The starting design is a 71-residue minibinder that lays a four-stranded sheet against hydrolase phiM from Fungal sp., mostly along the target's helices. All structures and changes in binding described here are computed predictions, not measurements.

Target sequence: MPGLRILCLHGQGSNTEIMKAQLGPITKLLKQNGVATFEWLEGTIPTEAGPGVSGVFEDEQSIREACEDLEDYLEENGPYDGILGFSQGSTLLAEFLCDFARRNPGNEPPCRCAIFMNGIPPYRMGDDEKPIIDYGLLEHFPSIPTLHVVGKKDFVYEYSTILQASTASAWATLIAHEKGHEISNDTRIVQKINSAFEQMSIRIALGC

Starting design: SNELRMRRIKKGDDYLVVLFEEDGFIIQYGNEEPERLSKEEAIEKLEELREEGKISEEDYEEVVEEIKEYQ

Predicted complex (target, then binder):
């Protein structure tokens, strides 16, 4: 049987090629094991820093537009079993799922699991141009299985941990590696990710 | 499922979040960056927030007691 169909959201335009290569060992193993297949969101959804937004934090208008584009994309190309976000792609993923749930109470979520790699939570820009984590929005995160992969030396580590704690409304697991803001290709980490995807598949199949 | 213990306190439009980790604490308040802190540092941070009026005396005492009893 085919595994989970996963849509991937990249957070950095200039670094997308590097991130795809770093995901290579994960995607190859999971495909070989029949656990998951991966498709990449290309083109029109802005997952890079927009005008007036520094580094890893995008402005609110760009995120809102990206959520609308993602919803349209899923309608045209789905269904996907899960969505995977790296860095700012995690911000978009969390924003999208929470906003969808808030706007559509009682509806099934647009996907059945979510994967956050080196994730950054949804935020709003304050009056002093500093990001403020949007805990109110995170209260709407749907009850679907989640996997968080974090780097202990990542400059966003604390943000990733807050995101994990704020999205664990159903079965959830956290995999930590010893590196920075990067996707680990350590064999032990890759095997743990494979096992987590197997667990998510089981939970999805059982409706847990 | 490895859910991290989280204490979340809302005051006005600001949140204080304290995450209880195996070897420390993460504290995030308002628009400040989250900080990874030792037990002693976390208590000191909460004291500063109380002195600045950013958390109530009651919330301060409750969270500090939770931190002291953790582990």
């Amino acid at each position: 049987m085919p595994g989970l169909r996963i849509l991937c959201l990249h957070g950095q335009g200039s670094n997308t090629e590097i991130m795809k290569a770093q995901l290579g060992p994960i995607t190859k193993l999971l495909k070989q094991n029949g656990v998951a297949t991966f498709e990449w969101l290309e083109g029109t959804i802005p997952t890079e820093a927009g005008p007036g937004v520094s580094g890893v934090f995008e402005d609110e208008q760009s995120i809102r537009e990206a959520c609308e584009d993602l919803e349209d994309y899923l309608e045209e190309n789905g269904p996907y079993d899960g969505i995977l976000g790296f860095s700012q792609g995690s911000t978009l993923l969390a924003e999208f799922l929470c906003d969808f749930a808030r706007r559509n109470p009682g509806n099934e979520p647009p996907c059945r699991c979510a994967i956050f790699m080196n994730g950054i939570p949804p935020y709003r820009m304050g009056d002093d141009e500093k990001p403020i984590i949007d805990y109110g929005l995170l209260e709407h995160f749907p009850s679907i299985p989640t996997l968080h992969v974090v780097g202990k030396k990542d400059f966003v580590y604390e943000y990733s941990t807050i995101l994990q704690a704020s999205t664990a409304s159903a079965w959830a697991t956290l995999i930590a590696h010893e590196k920075g803001h990067e996707i680990s290709n350590d064999t032990r980490i890759v095997q743990k990710i494979n096992s987590a995807f197997e667990q998510m598949s089981i939970r999805i199949a059982l409706g847990c | 499922s490895n859910e991290l213990r989280m204490r979340r306190i809302k005051k006005g439009d600001d949140y204080l979040v304290v995450l209880f980790e195996e070897d420390g604490f993460i504290i995030q308040y308002g628009n400040e960056e989250p900080e990874r802190l030792s037990k002693e540092e976390a208590i000191e941070k909460l004291e500063e927030l109380r002195e600045e009026g950013k958390i109530s005396e009651e919330d301060y005492e409750e969270v500090v007691e939770e931190i002291k009893e953790y582990q």

On one side of the sheet, binder Arg8, Tyr15, Val17 and Gln28 surround target Tyr135, and Arg8 forms a salt bridge with target Glu139. On the other, binder Leu19, Glu21, Ile26, Pro34 and Arg36 cover the target helix from Tyr157 to Ile162. Binder Asn2 and Asn31, both in loops, add hydrogen bonds at the edges. This design is the first running best.

## Mutant 1: position 8

Q: What does R8K do in the binder's first strand?

A: It makes a far better predicted binder, which becomes the running best. Lys8 keeps the salt bridge to target Glu139 and the contact with Tyr135, though it loses arginine's packing against Glu139. Binder Leu19 now also reaches target Ala165. The slimmer cation may let the sheet settle more favorably, but the contacts change little for so large a gain.

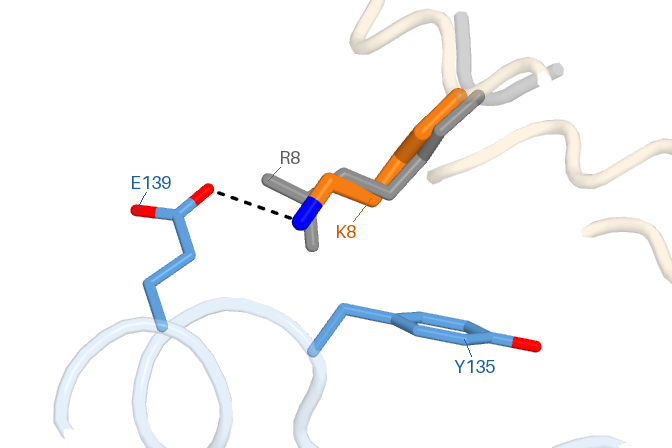
R8K beside target Tyr135 and Glu139, with the old side chain gray, the new one orange and target residues blue. These views use one predicted model apiece and draw its polar contacts as dashes; the text goes by what most predictions agree on, which may be fewer bonds.

## Mutant 2: positions 6, 21 and 48

Q: How does M6I+E21T+E48R fare?

A: This mutant is a poorer predicted binder and is dropped. Ile6 rests on target Ala165 as methionine did, position 21 still only grazes target Thr161, and position 48, in the binder's helix, makes no lasting contact. Binder Lys8 loses target Tyr135 and its salt bridge to Glu139, a plausible cost that cannot be traced to one swap.

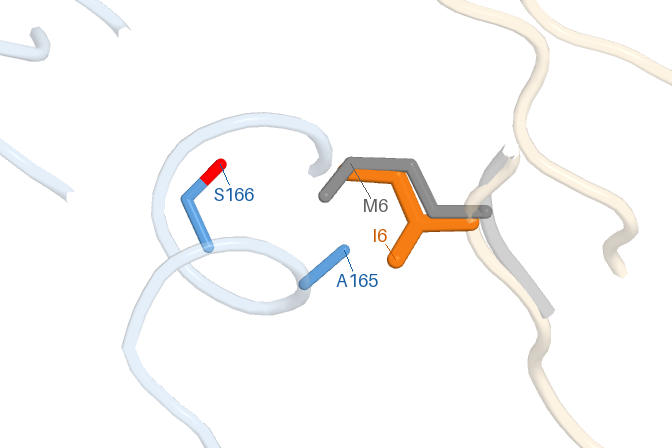
M6I beside target Ala165 and Ser166.

## Mutant 3: position 34

Q: What follows from P34R, in the loop before the fourth strand?

A: The result is a far poorer predicted binder. Pro34 nestles against target Glu158, Tyr159 and Ile162, whereas the arginine mutant cannot be placed reliably on the target. Proline's compact ring probably both fits this patch and stiffens the loop.

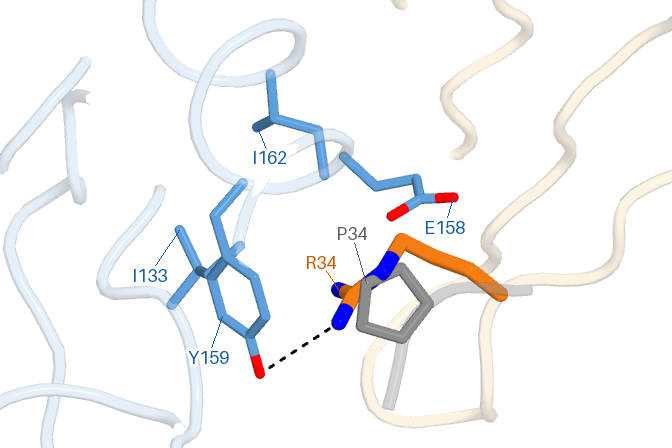
P34R with target Ile133, Glu158, Tyr159 and Ile162.

## Mutant 4: position 4

Q: What happens when L4V shortens a side chain in the N-terminal loop?

A: It is probably a poorer predicted binder, so leucine stays. Val4 touches target Thr161 in place of Ala165. Binder Asn2 gains hydrogen bonds to target Gln164 and Thr173, but binder Leu19 loses target Ala165 and binder Asn31 loses target Lys130. Leaving Ala165 less covered may outweigh the new bonds.

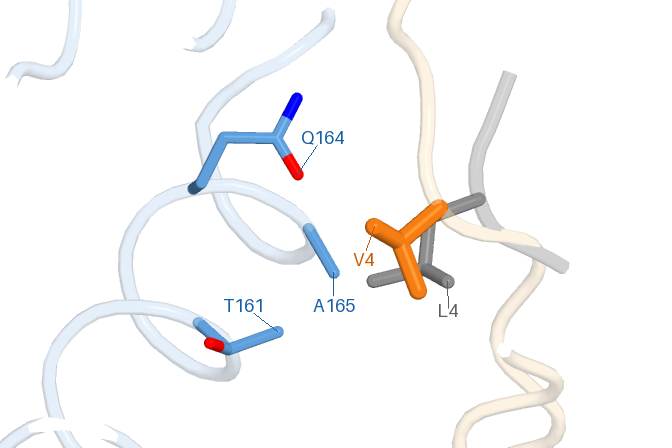
L4V near target Thr161, Gln164 and Ala165.

## Mutant 5: positions 4, 21 and 28

Q: How does L4I+E21M+Q28N compare with the running best?

A: It is a better predicted binder, and all three swaps carry forward. Ile4 retains the contact with target Ala165. Met21, in the second strand, lies against target Thr161, which glutamate hardly reached, and a nonpolar chain should suit threonine's methyl group. Asn28, in the third strand, gives up target Ile133 but keeps the hydrogen bond to Tyr135. This mutant alone cannot apportion the credit.

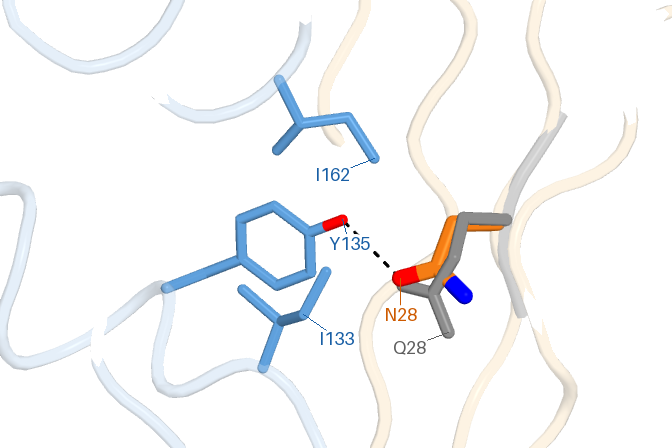
Q28N with target Ile133, Tyr135 and Ile162.

## Mutant 6: positions 4, 19 and 33

Q: What is the effect of I4K+L19Y+E33K?

A: A far poorer predicted binder results. Lys4 loses target Ala165. Tyr19, in the second strand, hydrogen bonds to target Gln164 but gives up Ile162, while Lys33 leans on target Tyr159. Binder Met21 and Pro34 also lose target Thr161 and Glu158, respectively. A bulky ring at 19 or a charge at 4 may disturb the fit along the helix.

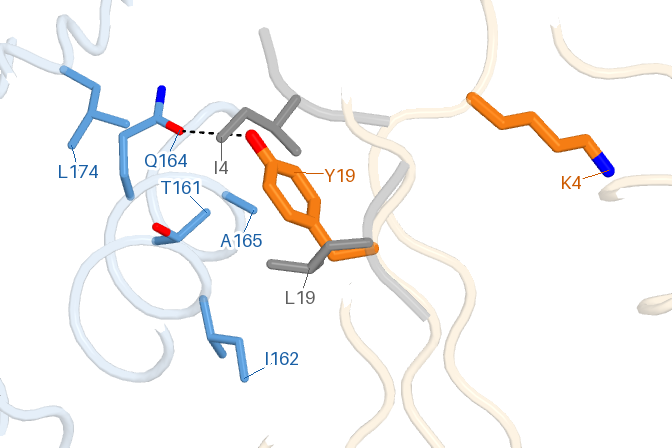
L19Y and I4K with target Thr161, Ile162, Gln164, Ala165 and Leu174.

## Mutant 7: position 33

Q: What does E33K do by itself?

A: Predicted binding is about the same, and Glu33 stays. Either side chain merely brushes target Tyr159, although binder Pro34 again loses target Glu158. Since this loop tolerates the charge reversal, the previous loss more likely involves I4K, L19Y or both.

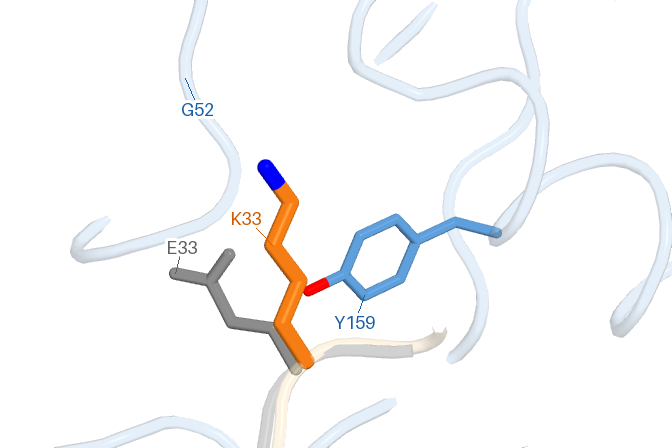
E33K near target Gly52 and Tyr159.

## Mutant 8: positions 11, 14 and 38

Q: Where does K11T+D14L+S38D leave the design?

A: The mutant is a slightly better predicted binder and takes over as the running best. Leu14, in the second strand, meets target Ile132, where aspartate had no stable contact. Positions 11 and 38 stay off the interface. The new hydrophobic pairing is the likeliest explanation, though it is not tested alone.

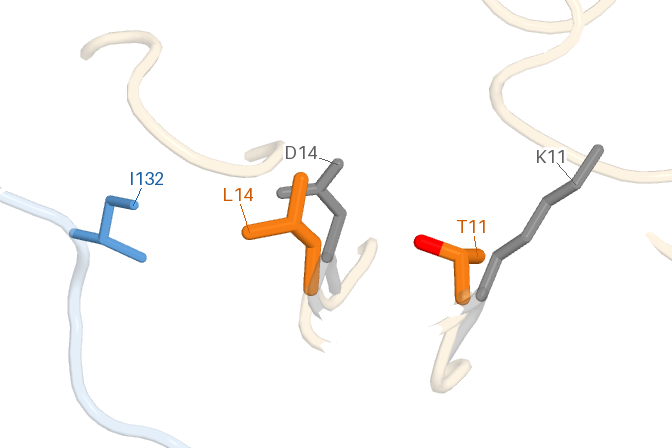
D14L and K11T with target Ile132.

## Mutant 9: positions 6, 31 and 33

Q: What comes of M6R+N31D+E33P?

A: These swaps give a poorer predicted binder. Arg6 trades nonpolar contact with target Ala165 for a hydrogen bond to Ser166. Asp31 touches target Lys130 and Ile132 but loses the hydrogen bond to Asp128, as expected between two carboxylates. Pro33 remains peripheral. Either lost interaction could contribute.

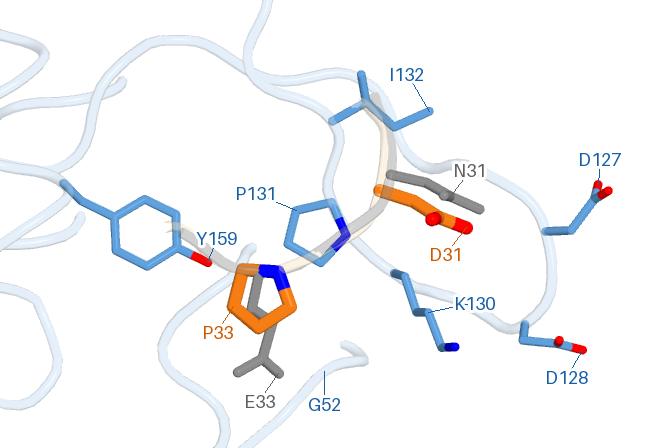
N31D and E33P with target residues including Asp128, Lys130, Ile132 and Tyr159.

## Mutant 10: positions 1, 8 and 15

Q: How does the design respond to S1Q+K8I+Y15R?

A: It becomes a poorer predicted binder. Ile8 has no lasting target contact, so both the salt bridge to Glu139 and lysine's contact with Tyr135 disappear. Arg15 still lies against target Tyr135, and Gln1 gains a hydrogen bond to target Trp171. Losing the long, charged side chain at 8 is the most evident suspect.

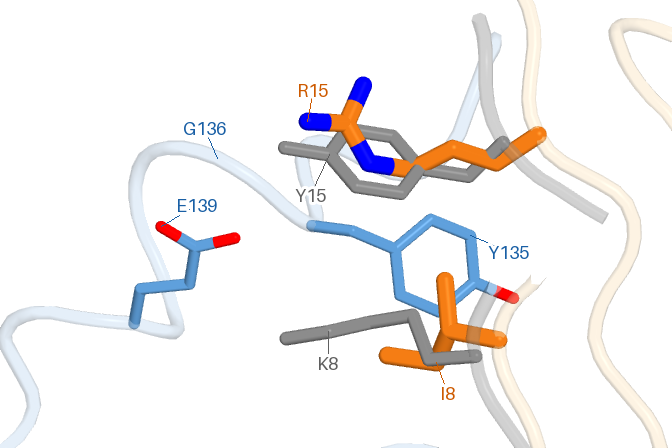
Y15R and K8I beside target Tyr135, Gly136 and Glu139.

## Mutant 11: positions 3, 4 and 33

Q: What does E3I+I4M+E33Q yield?

A: It is neither a better nor a poorer predicted binder to any clear degree, and is not kept. Ile3 settles against target Thr161, Gln164 and Ala165, which Ile4 only skims in the running best. Met4 makes no stable contact, and Gln33 stays marginal. One nonpolar loop residue may simply be standing in for its neighbor.

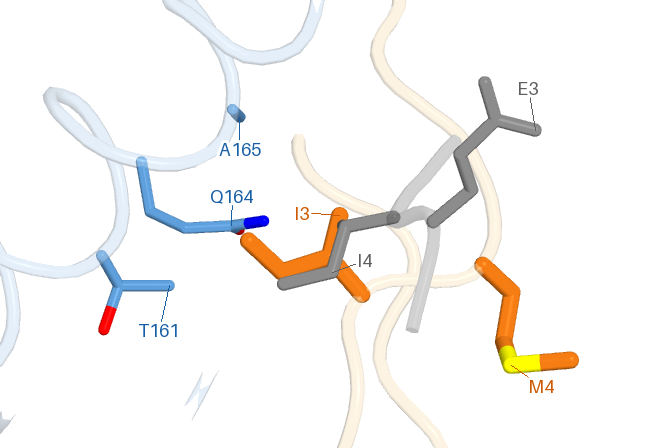
E3I and I4M near target Thr161, Gln164 and Ala165, with the old binder laid onto the new pose.

## Mutant 12: positions 15, 17 and 21

Q: What happens with Y15L+V17K+M21L, all in the second strand?

A: This is a far poorer predicted binder. Leu15 loses target Tyr135, while Lys17 still touches that ring but brings a charge where valine was nonpolar. Leu21 keeps target Thr161. Binder Met6 comes away from target Ala165, and binder Lys8 no longer packs against target Tyr135 or Glu139. A disrupted cluster around Tyr135 is a reasonable explanation.

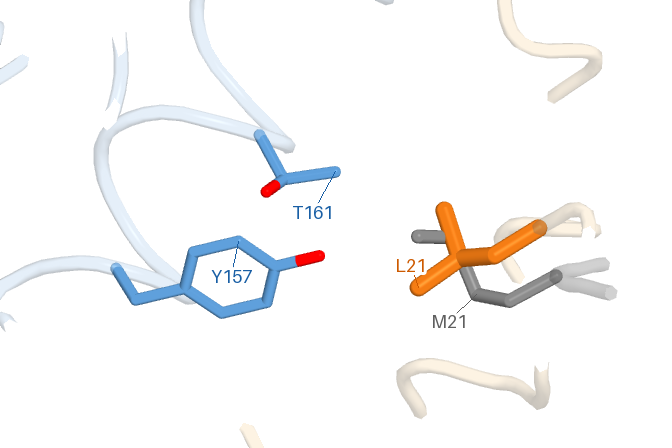
M21L beside target Tyr157 and Thr161.

## Mutant 13: positions 6, 19 and 33

Q: How does M6I+L19M+E33T turn out?

A: The combination is a far poorer predicted binder. The swapped residues do not show why: Ile6 keeps target Ala165, Met19 keeps target Thr161, Ile162 and Ala165, and Thr33 stays at the fringe. Binder Lys8, however, loses target Tyr135 and the salt bridge to Glu139. The same happens in mutant 2, which shares M6I, hinting that a beta-branched residue at 6 shifts the first strand.

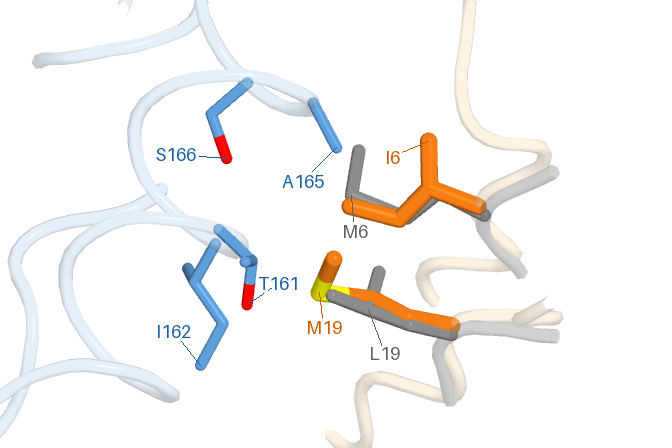
L19M and M6I with target Thr161, Ile162, Ala165 and Ser166.

## Mutant 14: position 19

Q: What does the polar swap L19N do?

A: Asparagine makes the design a poorer predicted binder. It hydrogen bonds to the side chain and backbone of target Thr161, but gives up leucine's packing across Thr161, Ile162 and Ala165. Binder Lys8 also loses packing, while the binder's N-terminus gains hydrogen bonds to the target backbone. The new bonds apparently do not repay the lost nonpolar cover.

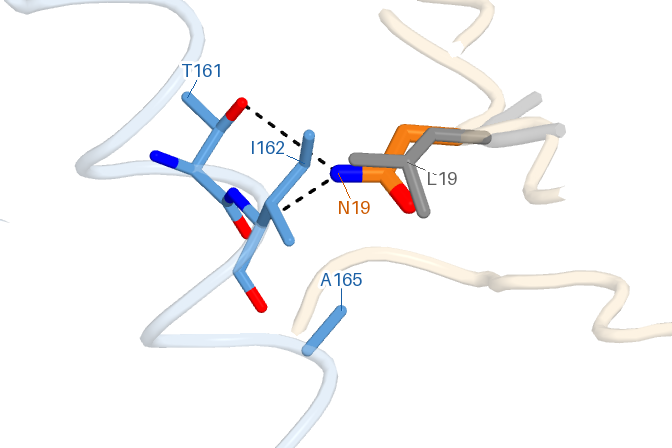
L19N against target Thr161, Ile162 and Ala165.

## Mutant 15: positions 8, 28 and 38

Q: What if K8R+N28Q+D38S restores three starting residues?

A: Together they produce a poorer predicted binder. Arg8 touches target Tyr135 but here forms no salt bridge. Gln28 adds packing against target Ile133, Tyr135 and Ile162, Ser38 remains off the interface, and binder Asn31 loses target Ile132. The outcome agrees with the preference for lysine in mutant 1, though the share due to position 28 is unresolved.

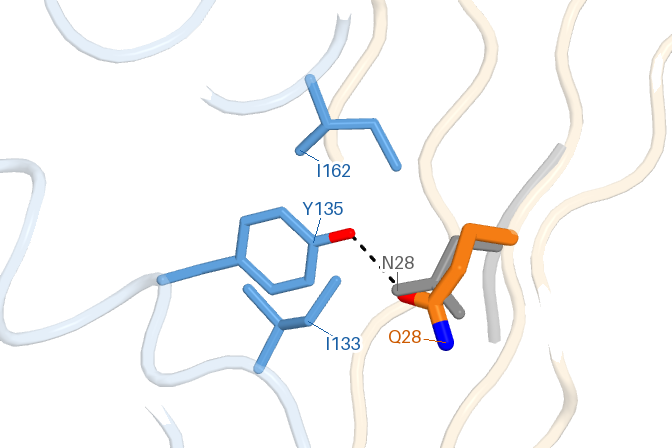
N28Q with target Ile133, Tyr135 and Ile162.

## Mutant 16: position 4

Q: What follows when I4L exchanges one isomer for another?

A: The leucine version is a poorer predicted binder. Ile4 lightly touches target Thr161, Gln164, Ala165 and Leu174, whereas Leu4 rests on Gln164, and binder Ser1 and Asn2 gain hydrogen bonds to the backbone of target Ala172. This single swap supports isoleucine at 4, but the contacts do not explain the preference.

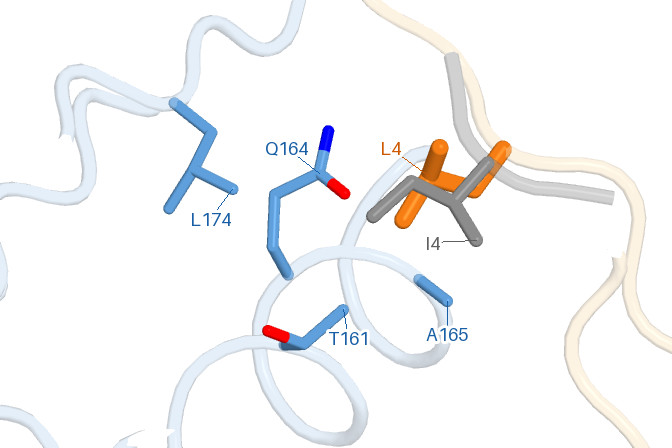
I4L near target Thr161, Gln164, Ala165 and Leu174.

## Mutant 17: positions 2, 31 and 36

Q: How does N2Y+N31D+R36N perform?

A: It is about as good a predicted binder as the running best, which stays. Tyr2 keeps the backbone hydrogen bond to target Gln164 but loses the bond to Leu174. Asp31 again exchanges target Asp128 for Lys130. Asn36 touches target Glu158 without arginine's salt bridge or its contact with Tyr157. These polar edge interactions seem replaceable, which makes N31D a less likely cause of the loss in mutant 9.

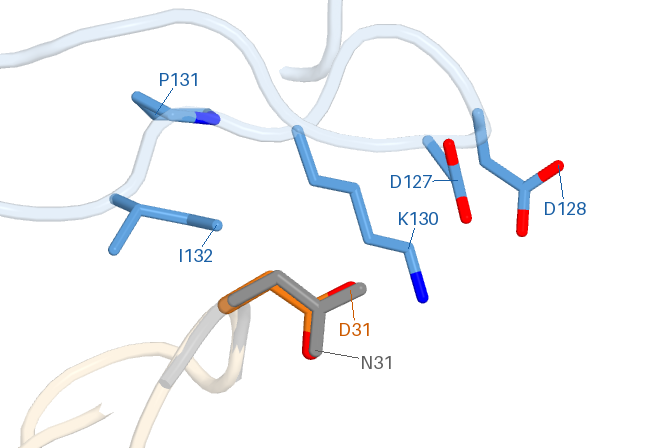
N31D beside target Asp127, Asp128, Lys130, Pro131 and Ile132.

## Mutant 18: positions 6, 15 and 34

Q: What is the outcome of M6Y+Y15M+P34N?

A: The mutant is a far poorer predicted binder. In the running best, Met6 covers target Ala165, Tyr15 meets target Tyr135, and Pro34 sits on target Glu158, Tyr159 and Ile162. With all three replaced, no trustworthy arrangement of the complex emerges. This echoes P34R and suggests that losing proline matters, although the other swaps may contribute.

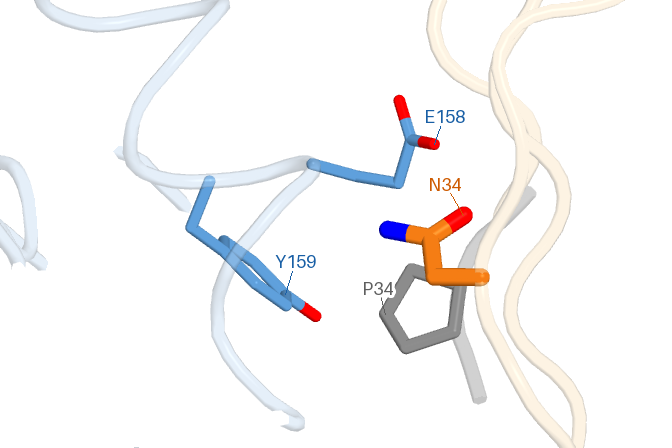
P34N near target Glu158 and Tyr159, with the old binder laid onto the new pose.

## What the predictions favor

The overall best is mutant 8, which carries L4I+R8K+K11T+D14L+E21M+Q28N+S38D relative to the start. It is a far better predicted binder than the starting design, and its interface is modelled with confidence.

Final design: SNEIRMRKIKTGDLYLVVLFMEDGFIINYGNEEPERLDKEEAIEKLEELREEGKISEEDYEEVVEEIKEYQ

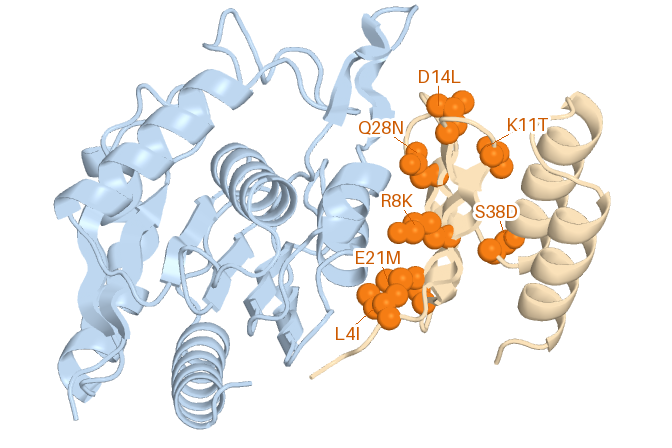
The whole final complex, with the target pale blue, the binder pale orange and side chains that differ from the start as orange spheres.

The predictions favor a sheet that covers two neighboring target patches. At target Tyr135 and Glu139, the clearest preference is for binder Lys8, which touches the ring and pairs with the acid, and does far better than arginine. Aromatic Tyr15, small nonpolar Val17 and hydrogen-bonding Asn28 complete the binder's cluster, with Leu14 on nearby target Ile132, though support for these four comes only from combined swaps.

Along the target helix bearing Thr161, Ile162 and Ala165, the predictions favor nonpolar side chains of particular shapes. Single swaps support binder Ile4, Leu19 and Pro34, while combined swaps are consistent with methionine at 6 and 21. Binder position 33 tolerates either charge, and positions 2, 31 and 36 appear to allow change.

The swaps to avoid are those that remove binder Pro34, make position 19 polar, thin the cluster around target Tyr135 or pull binder Lys8 away from target Glu139. Extra hydrogen bonds at the binder's N-terminus repeatedly appear in poorer predicted binders, so they seem no substitute for keeping both patches covered.